# Side chains at the interface of a minibinder and a response regulator

The target is a response regulator from Dictyobacter, or possibly one domain of it: MPHLELQKTEDTKHTQTTIVIVEDDNSIGLFLTLAFSEETPYRSILVPTAERALKVIESVKPDLFILDYQLPEMDGLQLCHELRMQQDFCETPIILMSANLPHGAFAHLKVTGVAKPFDLDELLDTVDRLLDQ

The starting binder is a 72-residue minibinder: SEIEKIIEQIRLLIKAFDSMKPTKENYEKAERILMKLARKAGELGADYDKLARKVRKELYEKYIERLREALQ

The site on the target has two parts. One is a helical stretch from N26 to E39, with hydrophobic L30, F31 and L34 followed by acidic E38 and E39. The other is the loop P117, F118 and D119, which leads into helical L120, D121 and E122. The binder's helix 1 lies along target S27 to L34, the loop after it meets target F118, and helix 2 reaches the acidic residues.

All structures here are computed, and every effect comes from comparing how a structure prediction model rates the interfaces, with nothing measured. Each design is made from the best one so far, the incumbent, and compared with it. Swaps are always in the binder.

## The binder's loop and the helix leading into it

M20L is predicted to be beneficial. Binder position 20 sits in the loop, where methionine and leucine both rest against target F31 and F118. Since the partners are the same, the contacts do not explain the gain. Leucine is branched and less flexible, so it may fit these two aromatic rings with less loss of freedom. This design becomes the incumbent.

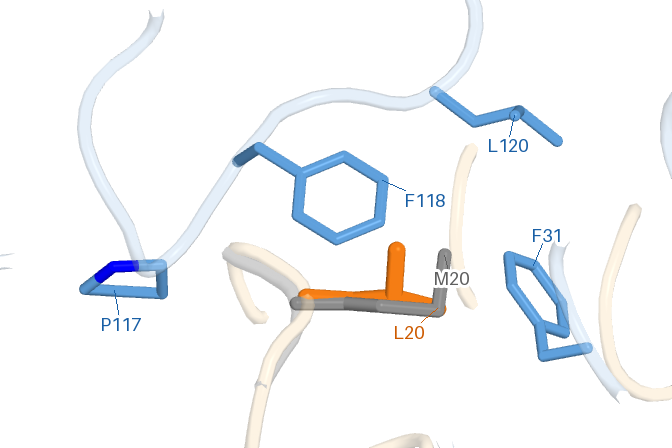
M20L with target F31, P117, F118 and L120, showing the old side chain in gray, the new one in orange and target residues in blue. Throughout, dashed lines are the polar contacts of just the one model drawn; the text follows the consensus of the predictions, so the two can differ.

With D18M, predicted binding is much weaker. Binder D18, near the end of helix 1, only grazes target P117, and methionine finds no consistent partner. Farther away, binder I33 loses its contact with target F31. So little changes at position 18 that the size of the effect is hard to explain, though the distant loss suggests a shift in how the binder sits. D18 stays.

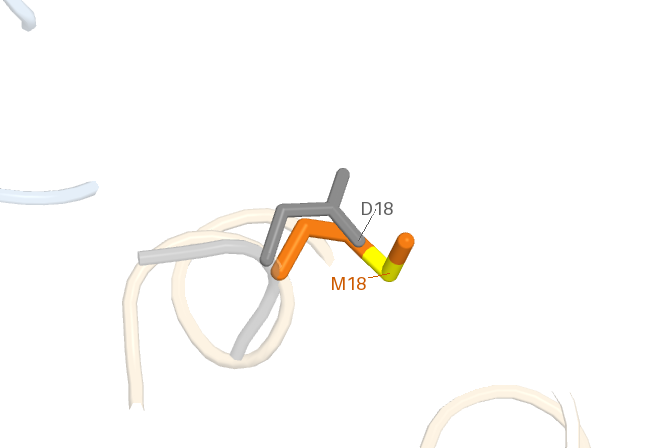
D18M, with no target residue near enough to be drawn.

K15D+K21R is predicted to bind more weakly. In helix 1, binder K15 lies against target S27, which the shorter aspartate hardly reaches. In the incumbent's loop, K21 touches target P117 and F118, shares a backbone hydrogen bond with F118 and forms a salt bridge with E122. Arginine keeps both bonds and adds a salt bridge with target D119, but gives up P117. Binder L12 also gains a backbone hydrogen bond to target S27. Extra polar bonds evidently do not ensure a better interface, although either swap could be responsible. Neither is kept.

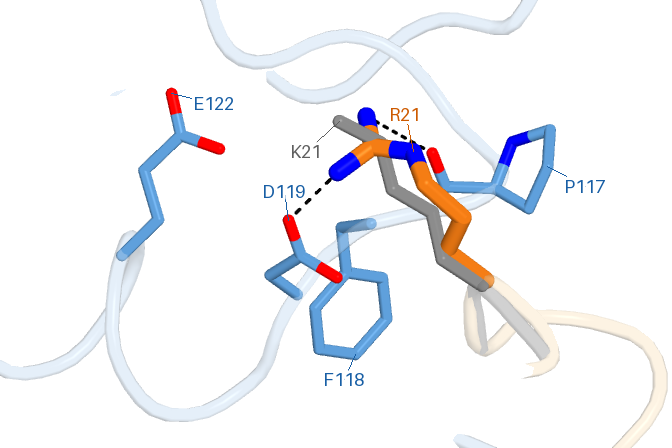
K21R with target P117, F118, D119 and E122.

L12I+L20M is expected to give a weaker binder. L12 in binder helix 1 touches target N26, S27 and L30, while isoleucine, which branches closer to the backbone, retains only S27 and L30. Methionine at 20 meets target F31 and F118 as before. Because L20M undoes a swap that helped on its own, it may account for the decline, and the cost of L12I remains uncertain. Both leucines stay.

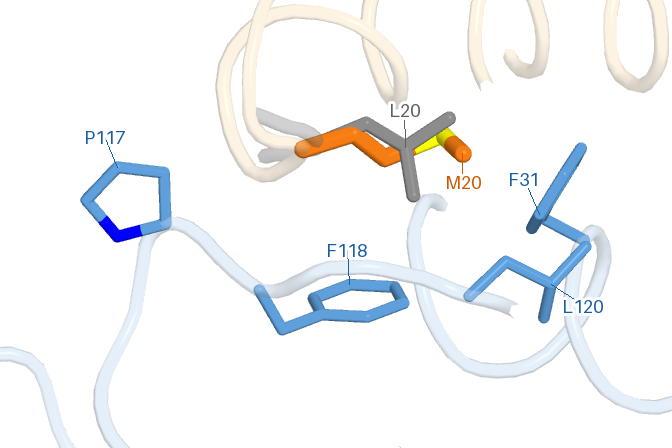
L20M with target F31, P117, F118 and L120.

## Helix 1 around target L30

L13F is predicted to be strongly deleterious. Binder L13 spans the hydrophobic patch of target L30, F31 and L34, whereas phenylalanine keeps only F31 and L34. On helix 2, binder I33 loses target F31 and L34 and picks up E38. A likely reading is that the rigid ring is too bulky for this space and displaces its neighbor from the patch. Being hydrophobic is not enough here, and L13 is retained.

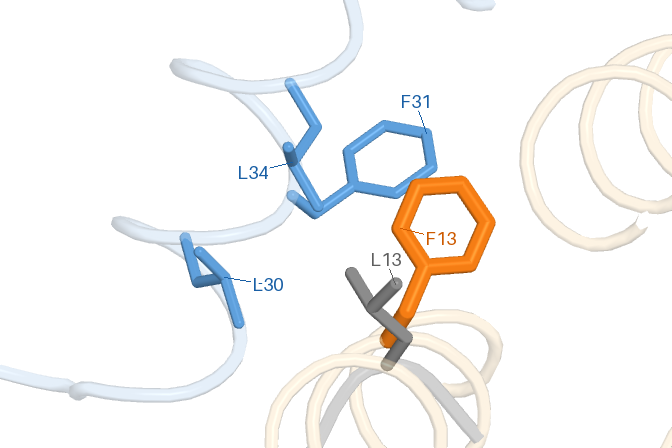
L13F with target L30, F31 and L34.

Q9E+K36R is predicted to be neutral. Glutamate at binder position 9, in helix 1, leans on target L30 just as glutamine does. In helix 2, arginine at 36 preserves the lysine's salt bridge with target E38. Unchanged contacts fit the unchanged outcome, and the incumbent stands.

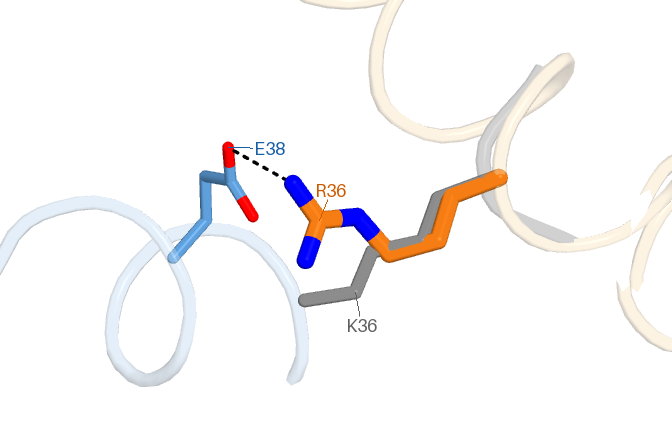
K36R with target E38.

Q9W also leaves predicted binding about the same. Tryptophan offers far more hydrophobic surface than glutamine, yet its only partner is still target L30. Binder position 9 probably lies at the rim of the interface, where a large side chain has room but little more to bury. Q9 remains.

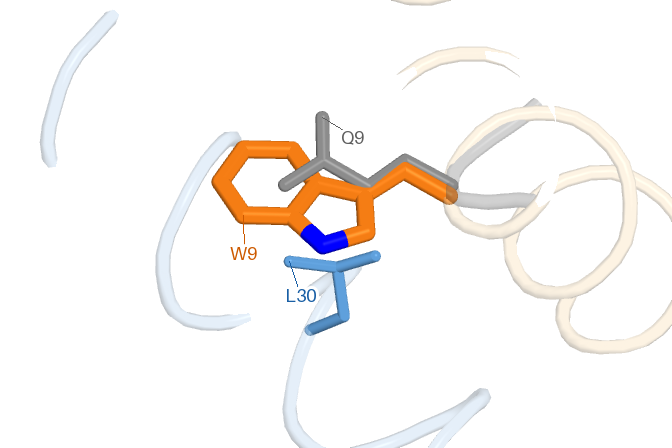
Q9W with target L30.

## Facing the target's acidic residues

K21W+K36G is predicted to bind far more weakly. Tryptophan in the binder's loop keeps the contacts with target P117 and F118 and the backbone bond to F118. It adds a hydrogen bond to the P117 backbone, but cannot replace the salt bridge with E122. Glycine at 36 loses the salt bridge with target E38 and has no lasting contact. Two charge pairs disappear together, so the loss cannot be assigned to one swap. Both are discarded.

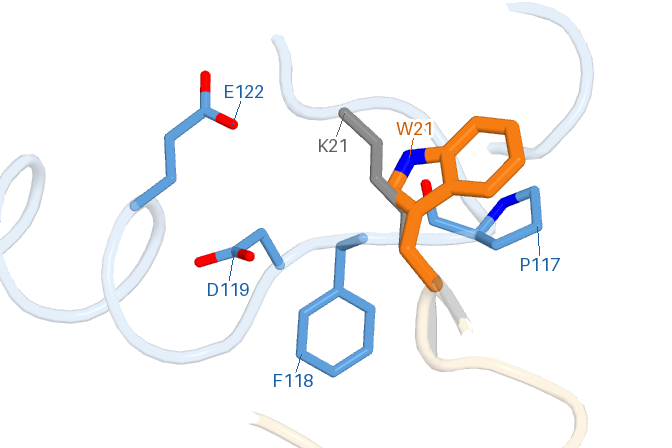
K21W with target P117, F118, D119 and E122.

For K29G, the expected result is a much weaker binder. K29 in binder helix 2 forms salt bridges with target E39 and D121 and lies against L120, linking the two parts of the site. Glycine does none of this. The lysine's length and positive charge probably both matter, and glycine may also loosen the helix. The incumbent keeps K29.

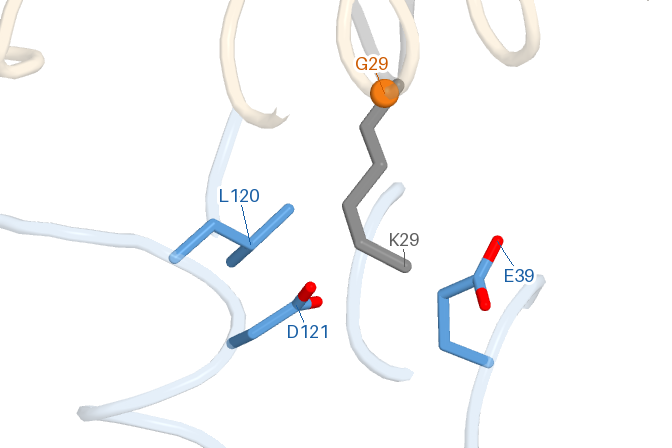
K29G with target E39, L120 and D121.

Predicted binding is far weaker with K21E+I33Q. Glutamate at binder position 21 holds on to target P117 and F118, including the backbone bond, but loses the E122 salt bridge and brings negative charge to an acidic region. In helix 2, I33 covers target F31, L34 and A35, while polar glutamine reaches only F31. Either charge repulsion or lost hydrophobic packing could explain the result, and neither swap is carried forward.

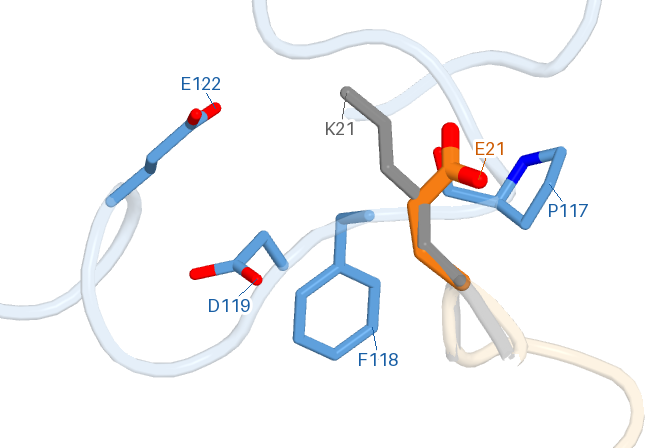
K21E with target P117, F118, D119 and E122.

L12Q+K21W is predicted to be highly deleterious. Glutamine at binder position 12 still meets target S27 and L30 but loses N26, and it puts a polar group beside the L30 side chain. Tryptophan at 21 touches target P117, F118 and D119 and hydrogen-bonds to the backbone there, again without the E122 salt bridge. Both designs containing K21W fare badly, which casts suspicion on it, but each has a second swap. The incumbent is unchanged.

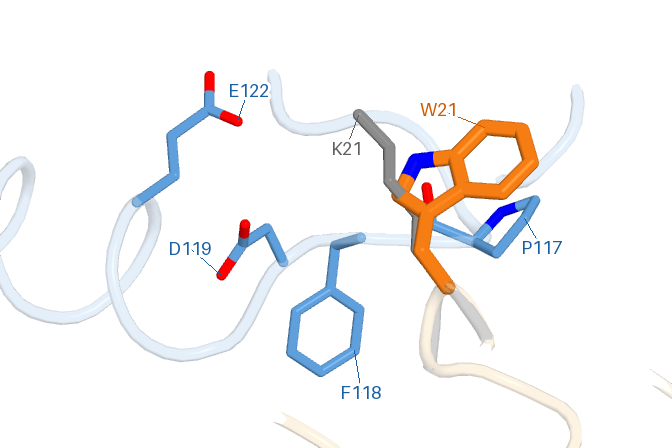
K21W with target P117, F118, D119 and E122.

## Helix 2 beside target L34 and E38

I33L is predicted to bind more tightly. Leucine at this binder position keeps isoleucine's contacts with target F31, L34 and A35, and extends to E38. Moving the branch one carbon outward may suit the patch better while preserving hydrophobic character, and leucine also tends to favor helices. The design becomes the new incumbent.

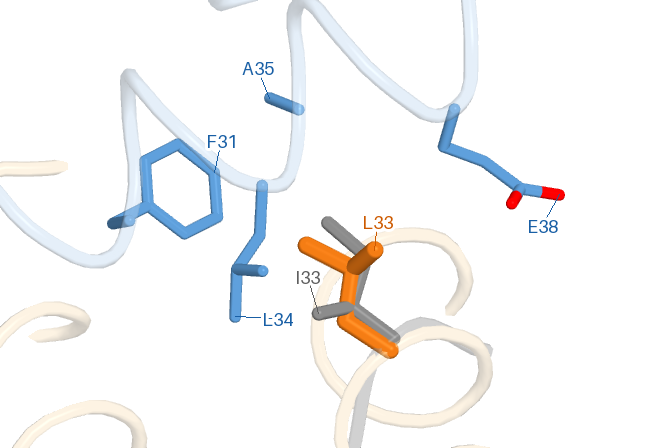
I33L with target F31, L34, A35 and E38.

With A30T+L37K, predicted binding is stronger. Binder A30 has no regular target contact, and threonine just brushes target F31. Binder L37 only skims target L34, whereas lysine settles against it, presumably using the hydrocarbon part of its long side chain. Elsewhere, binder K29 gains packing with target E39, while R32 loses its salt bridge to that residue. Added positive charge may suit this acidic neighborhood, though K37 forms no salt bridge. The two swaps cannot be credited separately, and both enter the incumbent.

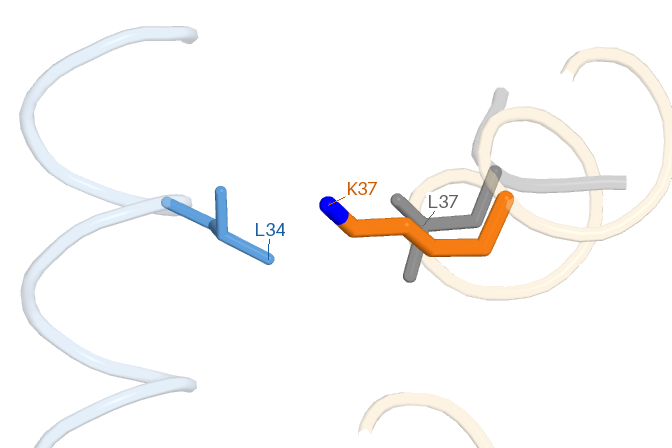
L37K with target L34.

On its own, K36R is predicted to be neutral. Binder K36 both rests against target E38 and forms a salt bridge with it, and arginine keeps only the bridge. Binder R32 regains its salt bridge with target E39, to no apparent benefit. K36 is retained.

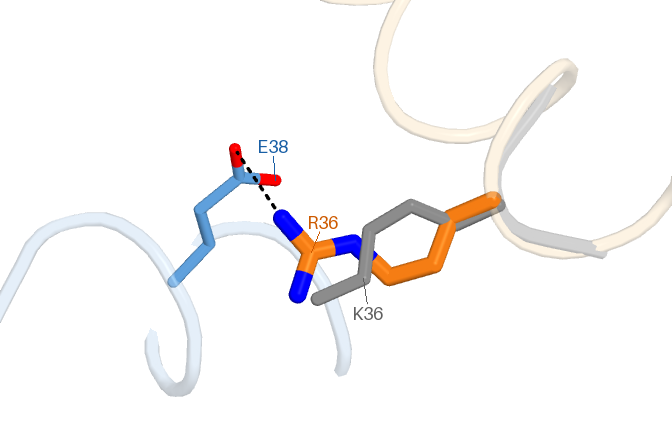
K36R with target E38.

K36P is expected to bind about as well as the incumbent. Proline at this binder position loses the E38 salt bridge and has no persistent contact with the target. The bridge therefore seems to contribute little, perhaps because it is exposed to water. That points toward K21W in the earlier K21W+K36G design, although both the replacement and the background differ. Proline usually strains a helix, so this tolerance deserves caution, and the swap is not adopted.

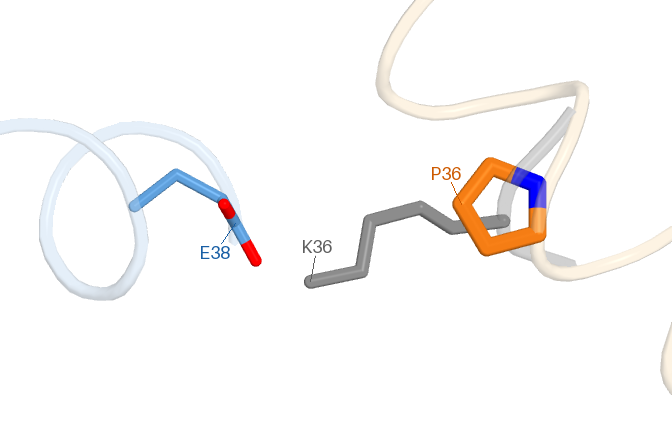
K36P with target E38.

## Helix 1 along target S27 to F31

Q9V+K15S is predicted to be deleterious. Valine at binder position 9 still touches target L30, but serine at 15 scarcely reaches target S27. Binder L13 also loses target L30, and K29 loses its packing with target E39. Position 9 tolerates other replacements, and both designs that shorten K15 fall behind, so K15S is a plausible cause. Valine's weak preference for helices could also contribute. The pair is dropped.

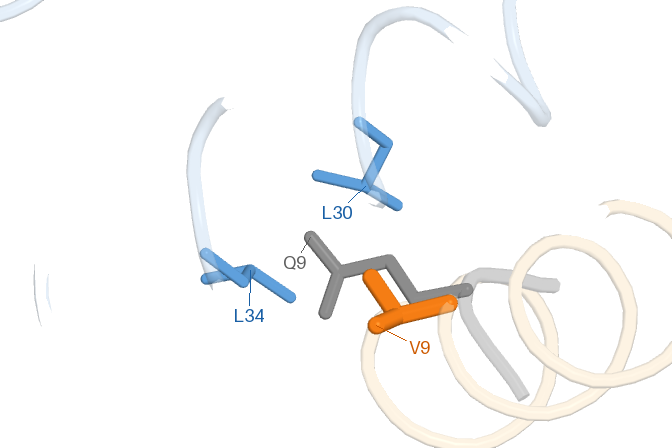
Q9V with target L30 and L34.

A16I is expected to make a weaker binder. A16 in binder helix 1 nestles against target S27 and F31, and isoleucine trades S27 for I28. Binder L12 gains a backbone hydrogen bond to target S27, but three other interactions go: binder K15 with target S27, the K21 salt bridge with target E122, and the hydrogen bond from binder N26 to the target L120 backbone. These scattered changes suggest that the larger side chain nudges the binder out of place. A16 stays.

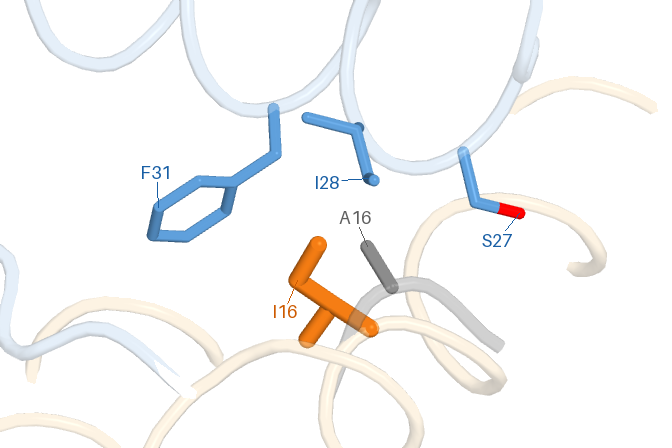
A16I with target S27, I28 and F31.

## The whole interface

The best design overall carries M20L+A30T+I33L+L37K: SEIEKIIEQIRLLIKAFDSLKPTKENYEKTERLLMKKARKAGELGADYDKLARKVRKELYEKYIERLREALQ

It is predicted to bind much more tightly than the starting design, and its interface is modelled with confidence.

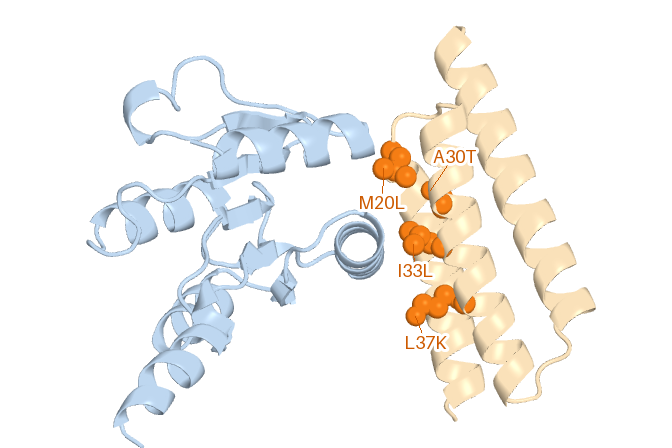
The final complex, with the target in pale blue, the binder in pale orange and side chains that differ from the start as orange spheres.

## What this target wants from a binder

The predictions favor well-fitted aliphatic side chains over the target's hydrophobic surface: leucine at binder position 13 against L30, F31 and L34, at 20 against F31 and F118, and at 33 against F31 and L34. Small alanine suits position 16. Binder T30 and K37 are favored as a pair.

Around this core, the clearest preference is for binder K29, which reaches target E39 and D121. Binder K21 near target E122, and L12 and K15 near target S27, also look worth keeping, though the evidence comes only from paired swaps. Binder S19 and K21 hydrogen-bond to the target F118 backbone, so that loop geometry is probably worth preserving.

The predictions argue against an aromatic ring at binder position 13, added bulk at 16, methionine at 18 and glycine at 29. Less certainly, they discourage removing the positive charge at 21 or placing a polar side chain at 33. Positions 9 and 36 appear more forgiving, but neither extra hydrophobic surface at 9 nor arginine at 36 improves predicted binding.